# A nanobody against a BolA family regulator

The starting design was a 123-residue nanobody modelled against a BolA family transcriptional regulator from Nitrospinota. All structures and binding outcomes here were computed, and none was measured.

Target sequence: MDTVEVIDKVLKEKISADYVEIIDDSHLHRGHKAAGGGGHYSIKVVSKQFENVDLINCMRMVYSALDDQINGQPKLIHALQIKAYTPSQWAEAH

Starting nanobody: QVQLVETGGGLVQPGGSLRLSCTASGFTKDNHVEYWVRQAPGKGLEWLSEIVVRTGYTSYADSVKGRFTISRDNAKNTLYLQMNSLQPDDTAVYFCAKINLDVDDPSMATIYWGQGTQVTVSS

The predicted pose of the binder on its target:
Amino acid sequence: MDTVEVIDKVLKEKISADYVEIIDDSHLHRGHKAAGGGGHYSIKVVSKQFENVDLINCMRMVYSALDDQINGQPKLIHALQIKAYTPSQWAEAH
Amino acid sequence: QVQLVETGGGLVQPGGSLRLSCTASGFTKDNHVEYWVRQAPGKGLEWLSEIVVRTGYTSYADSVKGRFTISRDNAKNTLYLQMNSLQPDDTAVYFCAKINLDVDDPSMATIYWGQGTQVTVSS
């Protein structure tokens, strides 16, 4: 199971994400993986659990959900950029 | 390209003190919140302390309140964690985390994460 599939599964299971969009940006950092391993990812995540939650706590929820992938062995994620949306915010932006 | 590097970890005896530093390379916006987070062996993340850069507001988890102090040097853009009265269950890898808010997209933030520094408290 590749890292993108793992991220999608984890966010859907741990934060009940309705939609997850993942871009693997690792090739934009030229050459090999960063020291310590893991890739660079940009994520858009939509969840009802973000309703009435400020953006900082939404970021903490996403990061904590992925802690095994960021800090585990093997390390799957080196760097992460996140956009967090409620379903209403997502529908309006798109 | 923002990188965060934690330093100041090491081995200390119970009751000892350490001061962790987190330095950033690259540009940094003032509209952000900074954290110290730890992960003990076999455990999940524990979010220890928060500082809001623009206001200086701080908060702490109950497990470290009164023993740890978060601070920053705004001129050096450096985050600190002063850890006093360390006990064996404070043994963990300690990370700084920085959440930058995007001024143009209120639904977007970028989280930056260091590689961590080991703190071991053992007699």

Residues are numbered sequentially along each chain, not by an antibody scheme. The nanobody's CDR3 loop lay along a target strand, making backbone hydrogen bonds to target I82 and A84. CDR1 and part of CDR3 covered a helical patch around target I56, while framework residues L45, W47 and W113 gathered around target Y63. Each round mutated the parent sequence, meaning the best design so far, and was compared with it.

## CDR3 along the target strand

Round 1 made T110Q, replacing a threonine that rested against target Q81. The computed result was weaker binding. The variant could not be placed reliably, so contacts offered no explanation, though threonine's preference for extended backbones may have mattered.

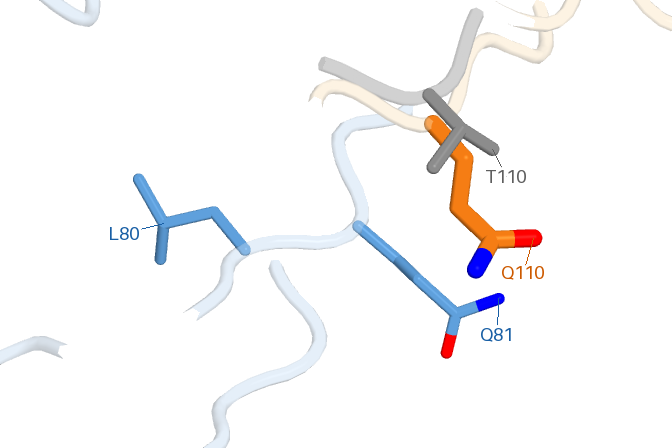
T110Q beside target L80 and Q81, with the old side chain gray, the new one orange and target residues blue. Only one of the repeated predictions is pictured each time, with dashes for its possible hydrogen bonds; some don't hold up in repeat predictions, and the text doesn't count them.

Round 2 made I111F, where isoleucine touched target Y63 and I82. Predicted affinity came out about even with the parent sequence, which was retained. Phenylalanine met target M59 and Y63, but binder L101 lost target I56 and binder S107 lost its backbone bond to target A84. Gains and losses may have cancelled.

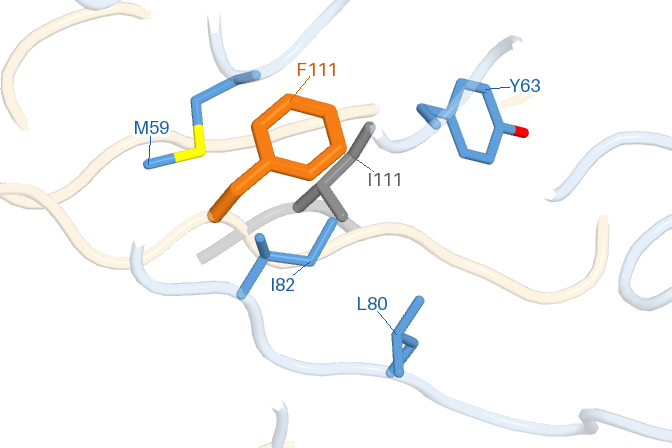
I111F among target M59, Y63, L80 and I82.

Round 3 made P106L+M108Y. The proline had grazed target L55, and the methionine lay across target Q81 and K83. With both mutations, binding was expected to be poorer. No dependable pose emerged, and the two effects could not be separated.

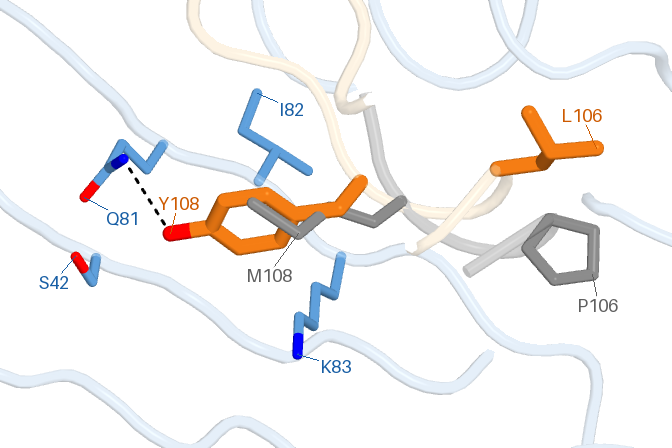
P106L+M108Y near target Q81, I82 and K83.

## CDR1 and the helical patch

Round 4 made Y35W+I99F+P106Y. Binder Y35 had contacted target I56 and R60, I99 had met target I56 and M59, and P106 had brushed target L55. Modelled binding strength seemed lower than the parent's. The pose was uncertain; three enlarged side chains may have crowded the interface.

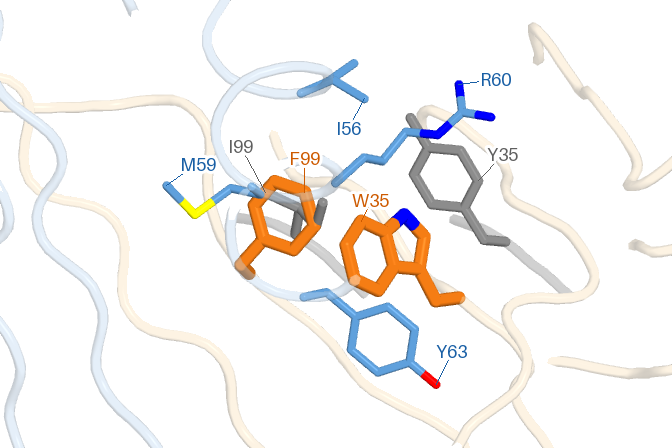
Y35W and I99F with target I56, M59, R60 and Y63.

Round 5 made V33I+Y35V+D105E. Both CDR1 residues had touched target I56, with Y35 also reaching target R60, while D105 formed a salt bridge to target K83. This variant ended up binding worse in the prediction. Without a trustworthy pose, the cause remained open.

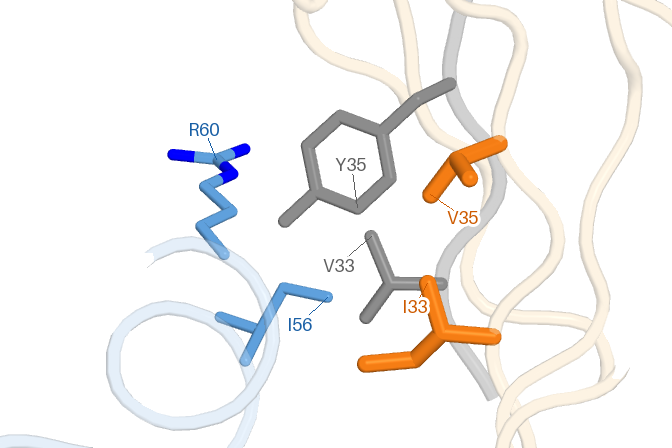
V33I and Y35V beside target I56 and R60.

## CDR3 between strand and helix

Round 6 made S107H, still on the starting sequence. The serine had paired with target A84 through its backbone. In the model, this mutation seemed to help binding greatly, and it was carried forward. Histidine kept that pairing, added a hydrogen bond to the A84 backbone and settled against target Y85 and Q89. Its ring probably covered surface that serine was too short to reach.

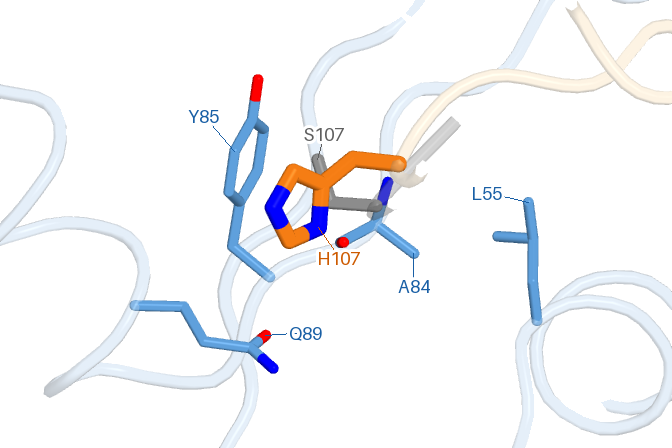
S107H with target A84, Y85 and Q89.

Round 7 made I99M+N100D. In the new parent sequence, I99 touched target I56 and N100 had no lasting target contact. Weaker binding was computed, and the pair was dropped. Methionine lay against target M59 and R60 instead. Binder Q1 gained target H32, but binder V33 and Y35 lost their contacts with the helix. Disturbed packing was one plausible cause, although the added charge could also have contributed.

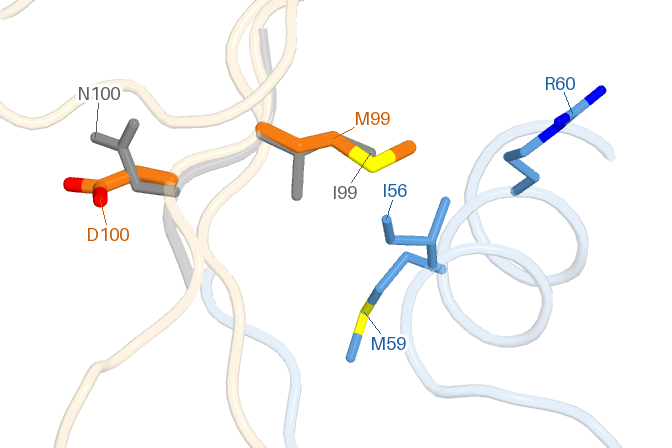
I99M+N100D near target I56, M59 and R60.

Round 8 made A97V+H107A. Binder A97 had no persistent target partner, whereas H107 engaged target A84, Y85 and Q89. Predicted affinity came out far behind the parent's. V97 likewise found no partner, and A107 only skimmed target A84 and Y85. Removal of the ring was the likely cause, consistent with round 6, though it was not isolated here.

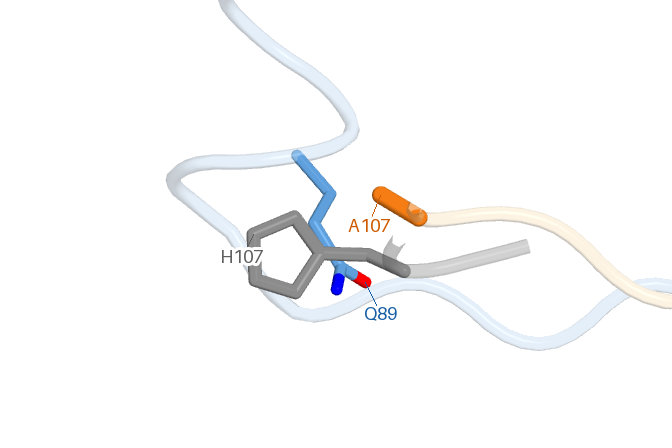
H107A near target Q89, with the old binder overlaid on the new pose.

Round 9 made L101F, at a leucine lying against target L55 and I56. Binding was expected to be much poorer. Phenylalanine touched the same residues, so the contacts did not explain the drop. A flat, rigid ring may have fitted these branched side chains less well than leucine.

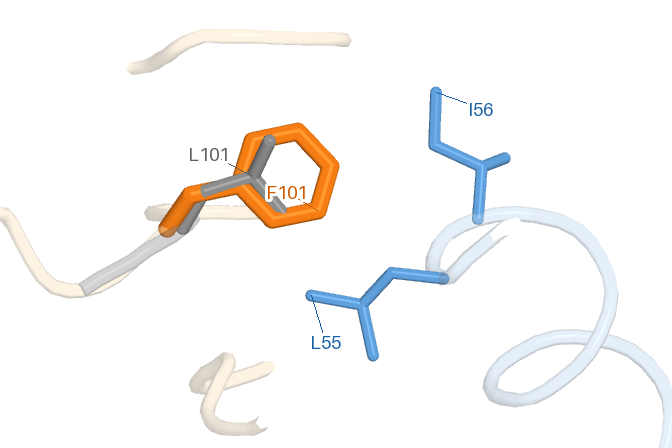
L101F against target L55 and I56.

Round 10 made I99F+H107S+A109W. Binder I99 had touched target I56, and H107 had engaged target A84, Y85 and Q89. Binder A109 sat against target L55 and M59, its backbone bonded to target I82. Modelled binding strength seemed far lower than the parent's. No reliable pose was found. Losing the histidine and forcing tryptophan into an alanine-sized space could both have hurt.

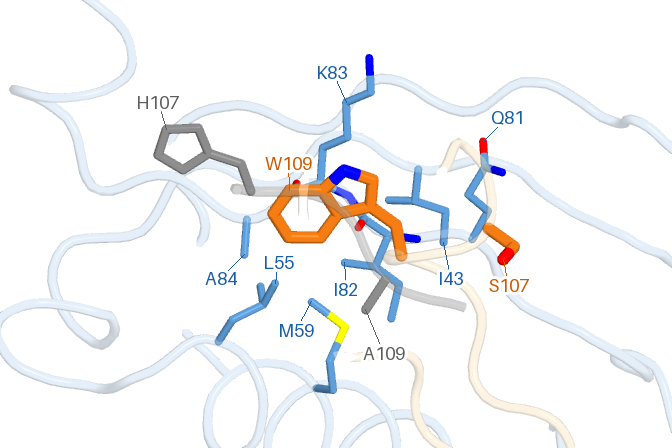
H107S and A109W near target L55, M59, I82 and A84, with the variant overlaid on the earlier pose.

Round 11 made A109G alone, removing the methyl group that faced target L55 and M59. The nanobody ended up with much worse predicted binding. Its placement was unresolved, but glycine probably sacrificed nonpolar packing and loosened the backbone that paired with target I82.

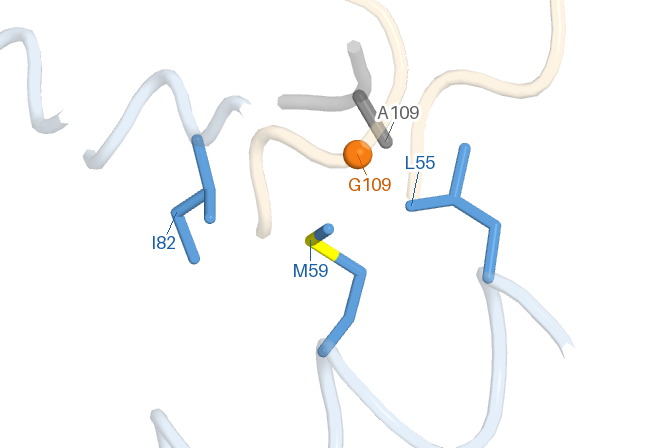
A109G near target L55, M59 and I82, with the variant overlaid on the earlier pose.

## The base of CDR3 and its neighbours

Round 12 made A97G+I111L on the S107H parent. Binder A97 had no stable target contact; I111 touched target M59 and Y63 and shared a backbone bond with target L80. The pair seemed to help computed binding and was carried forward. Leucine kept those contacts and added target I82, while G97 stayed off the target.

Elsewhere, binder E50 gained a salt bridge to target R60, L45 a backbone hydrogen bond to target D67, and W113 a contact with target A79. Binder Y35 left target I56 and R60, and A109 left target L55. The interface apparently resettled, and neither mutation could take sole credit.

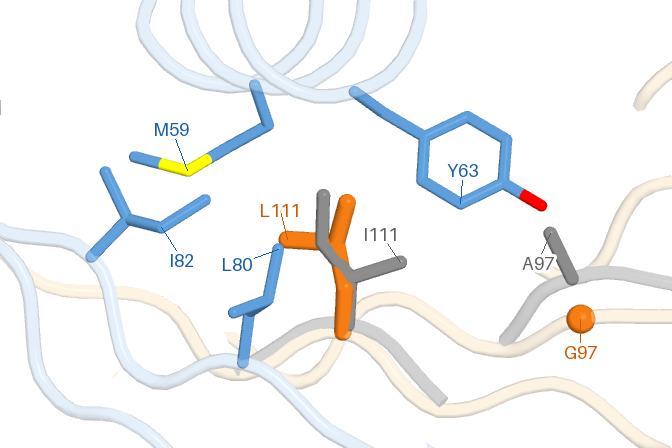
A97G+I111L with target M59, Y63, L80 and I82.

Round 13 made M108L+L111I. The methionine had spanned target Q81 and K83, and the leucine had engaged target M59, Y63, L80 and I82. The calculation gave weaker binding, so the parent sequence stood. Both replacements kept the same partners, leaving the loss unexplained by contacts.

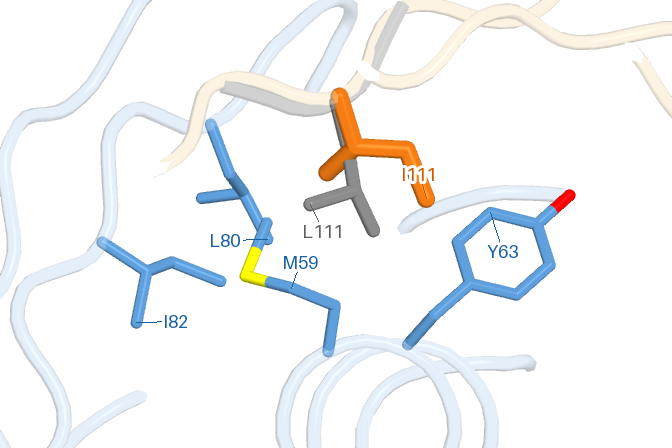
L111I among target M59, Y63, L80 and I82.

Round 14 made Y35F+L111I, changing that same leucine and a tyrosine that now only grazed target Y63. Predicted affinity came out behind the parent's. Binder I111 kept the leucine's partners and F35 pressed against target Y63, but binder L45 and W47 lost Y63, and W113 lost target H78. The framework losses may have outweighed the new contact.

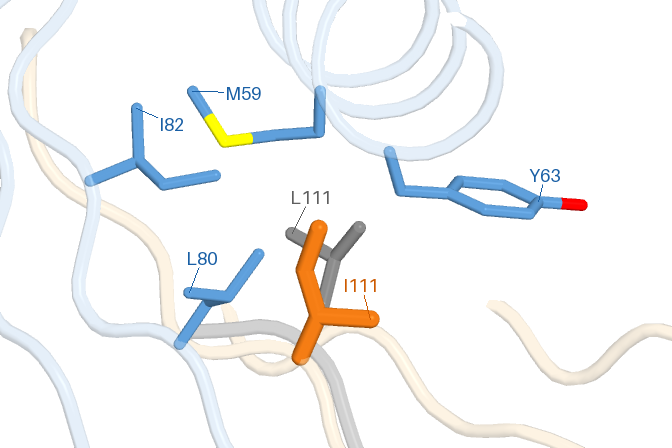
L111I beside target M59, Y63, L80 and I82.

Round 15 made H32A+H107Y+L111I. Binder H32 had no regular target contact, H107 engaged target A84, Y85 and Q89, and L111 sat as before. Binding was expected to be better, and this variant became the parent sequence.

Tyrosine kept the backbone pairing with target A84 and the packing against Y85 and Q89, without histidine's extra hydrogen bond. Contacts at binder positions 32 and 111 were unchanged. Binder Q1 gained target H32, and binder Q39 replaced L45 in hydrogen bonding to target D67. The larger ring may have helped, but no variant isolated it. L111I had now appeared in both losing and winning combinations, so its own effect remained uncertain.

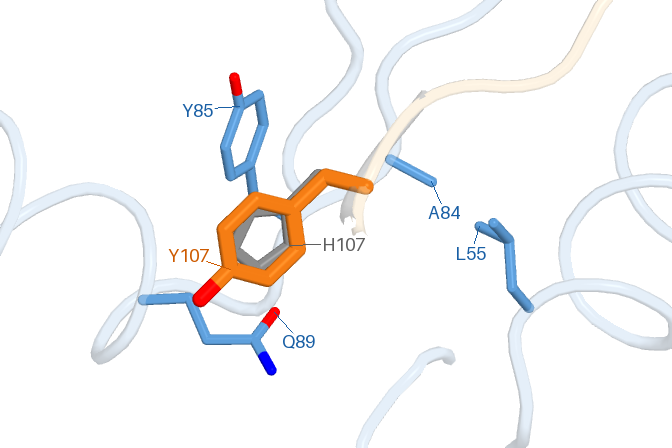
H107Y with target A84, Y85 and Q89.

## Around target L55, I56 and M59

Round 16 made A109P, where alanine touched target M59 and paired with the backbone of target I82. The mutation seemed to hurt predicted binding severely. No convincing pose remained. Proline lacks an amide hydrogen and restricts the backbone, so it probably disrupted strand pairing.

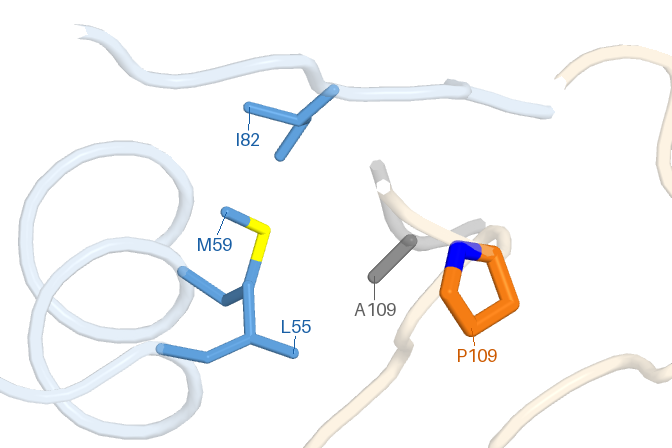
A109P beside target L55, M59 and I82.

Round 17 made V33W+L101I. The valine had touched target I56, and the leucine both target L55 and I56. Much weaker binding was computed. Both new residues reached target I56, but I101 lost target L55. As in round 9, leucine's shape may have mattered, although tryptophan's bulk could also have been responsible.

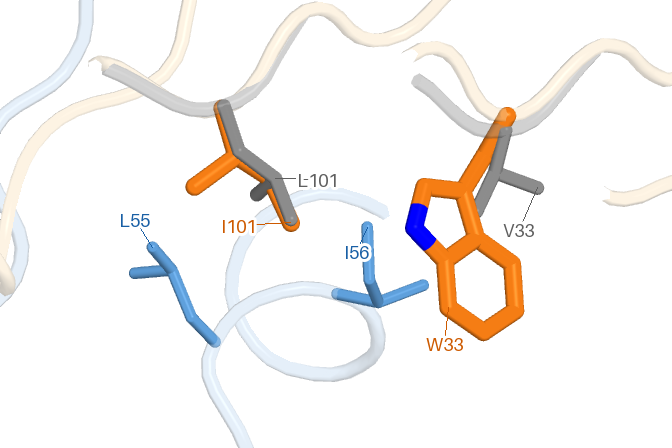
V33W+L101I against target L55 and I56.

## The whole interface

The best design came from round 15 and differed from the start by H32A+A97G+S107Y. Its predicted binding was far better than the starting design's, and its interface was modelled with confidence.

Final nanobody: QVQLVETGGGLVQPGGSLRLSCTASGFTKDNAVEYWVRQAPGKGLEWLSEIVVRTGYTSYADSVKGRFTISRDNAKNTLYLQMNSLQPDDTAVYFCGKINLDVDDPYMATIYWGQGTQVTVSS

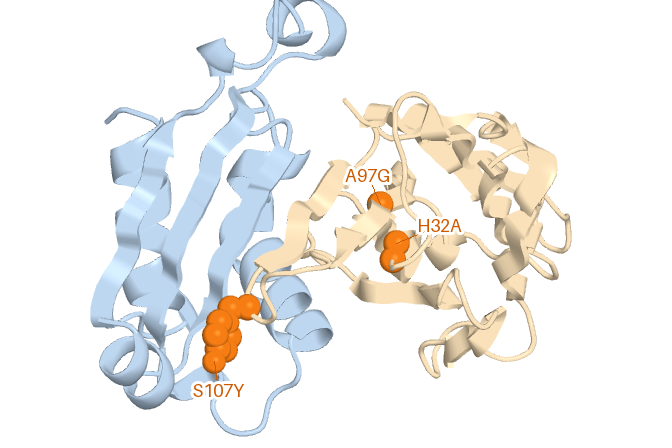
The final complex, with the target pale blue, the binder pale orange and side chains that differ from the start as orange spheres.

The predictions favored a CDR3 that paired with the target strand, with binder positions 107, 109 and 111 bonded to target A84, I82 and L80. The clearest gain came from a ring at 107, histidine or tyrosine, reaching target Y85 and Q89. On the helical face, they favored aliphatic binder residues: leucine at 101, alanine at 109, isoleucine at 99, and isoleucine or leucine at 111. The best model also kept binder M108 and T110 over target Q81, framework L45, W47 and W113 around target Y63, and salt bridges from binder E50 and D105 to target R60 and K83.

The predictions argued against glycine or proline at binder position 109, phenylalanine at 101 and glutamine at 110. Larger aromatic residues at 33, 35, 99, 108 and 109 also fared poorly, though only in combinations, which made the evidence against each less direct.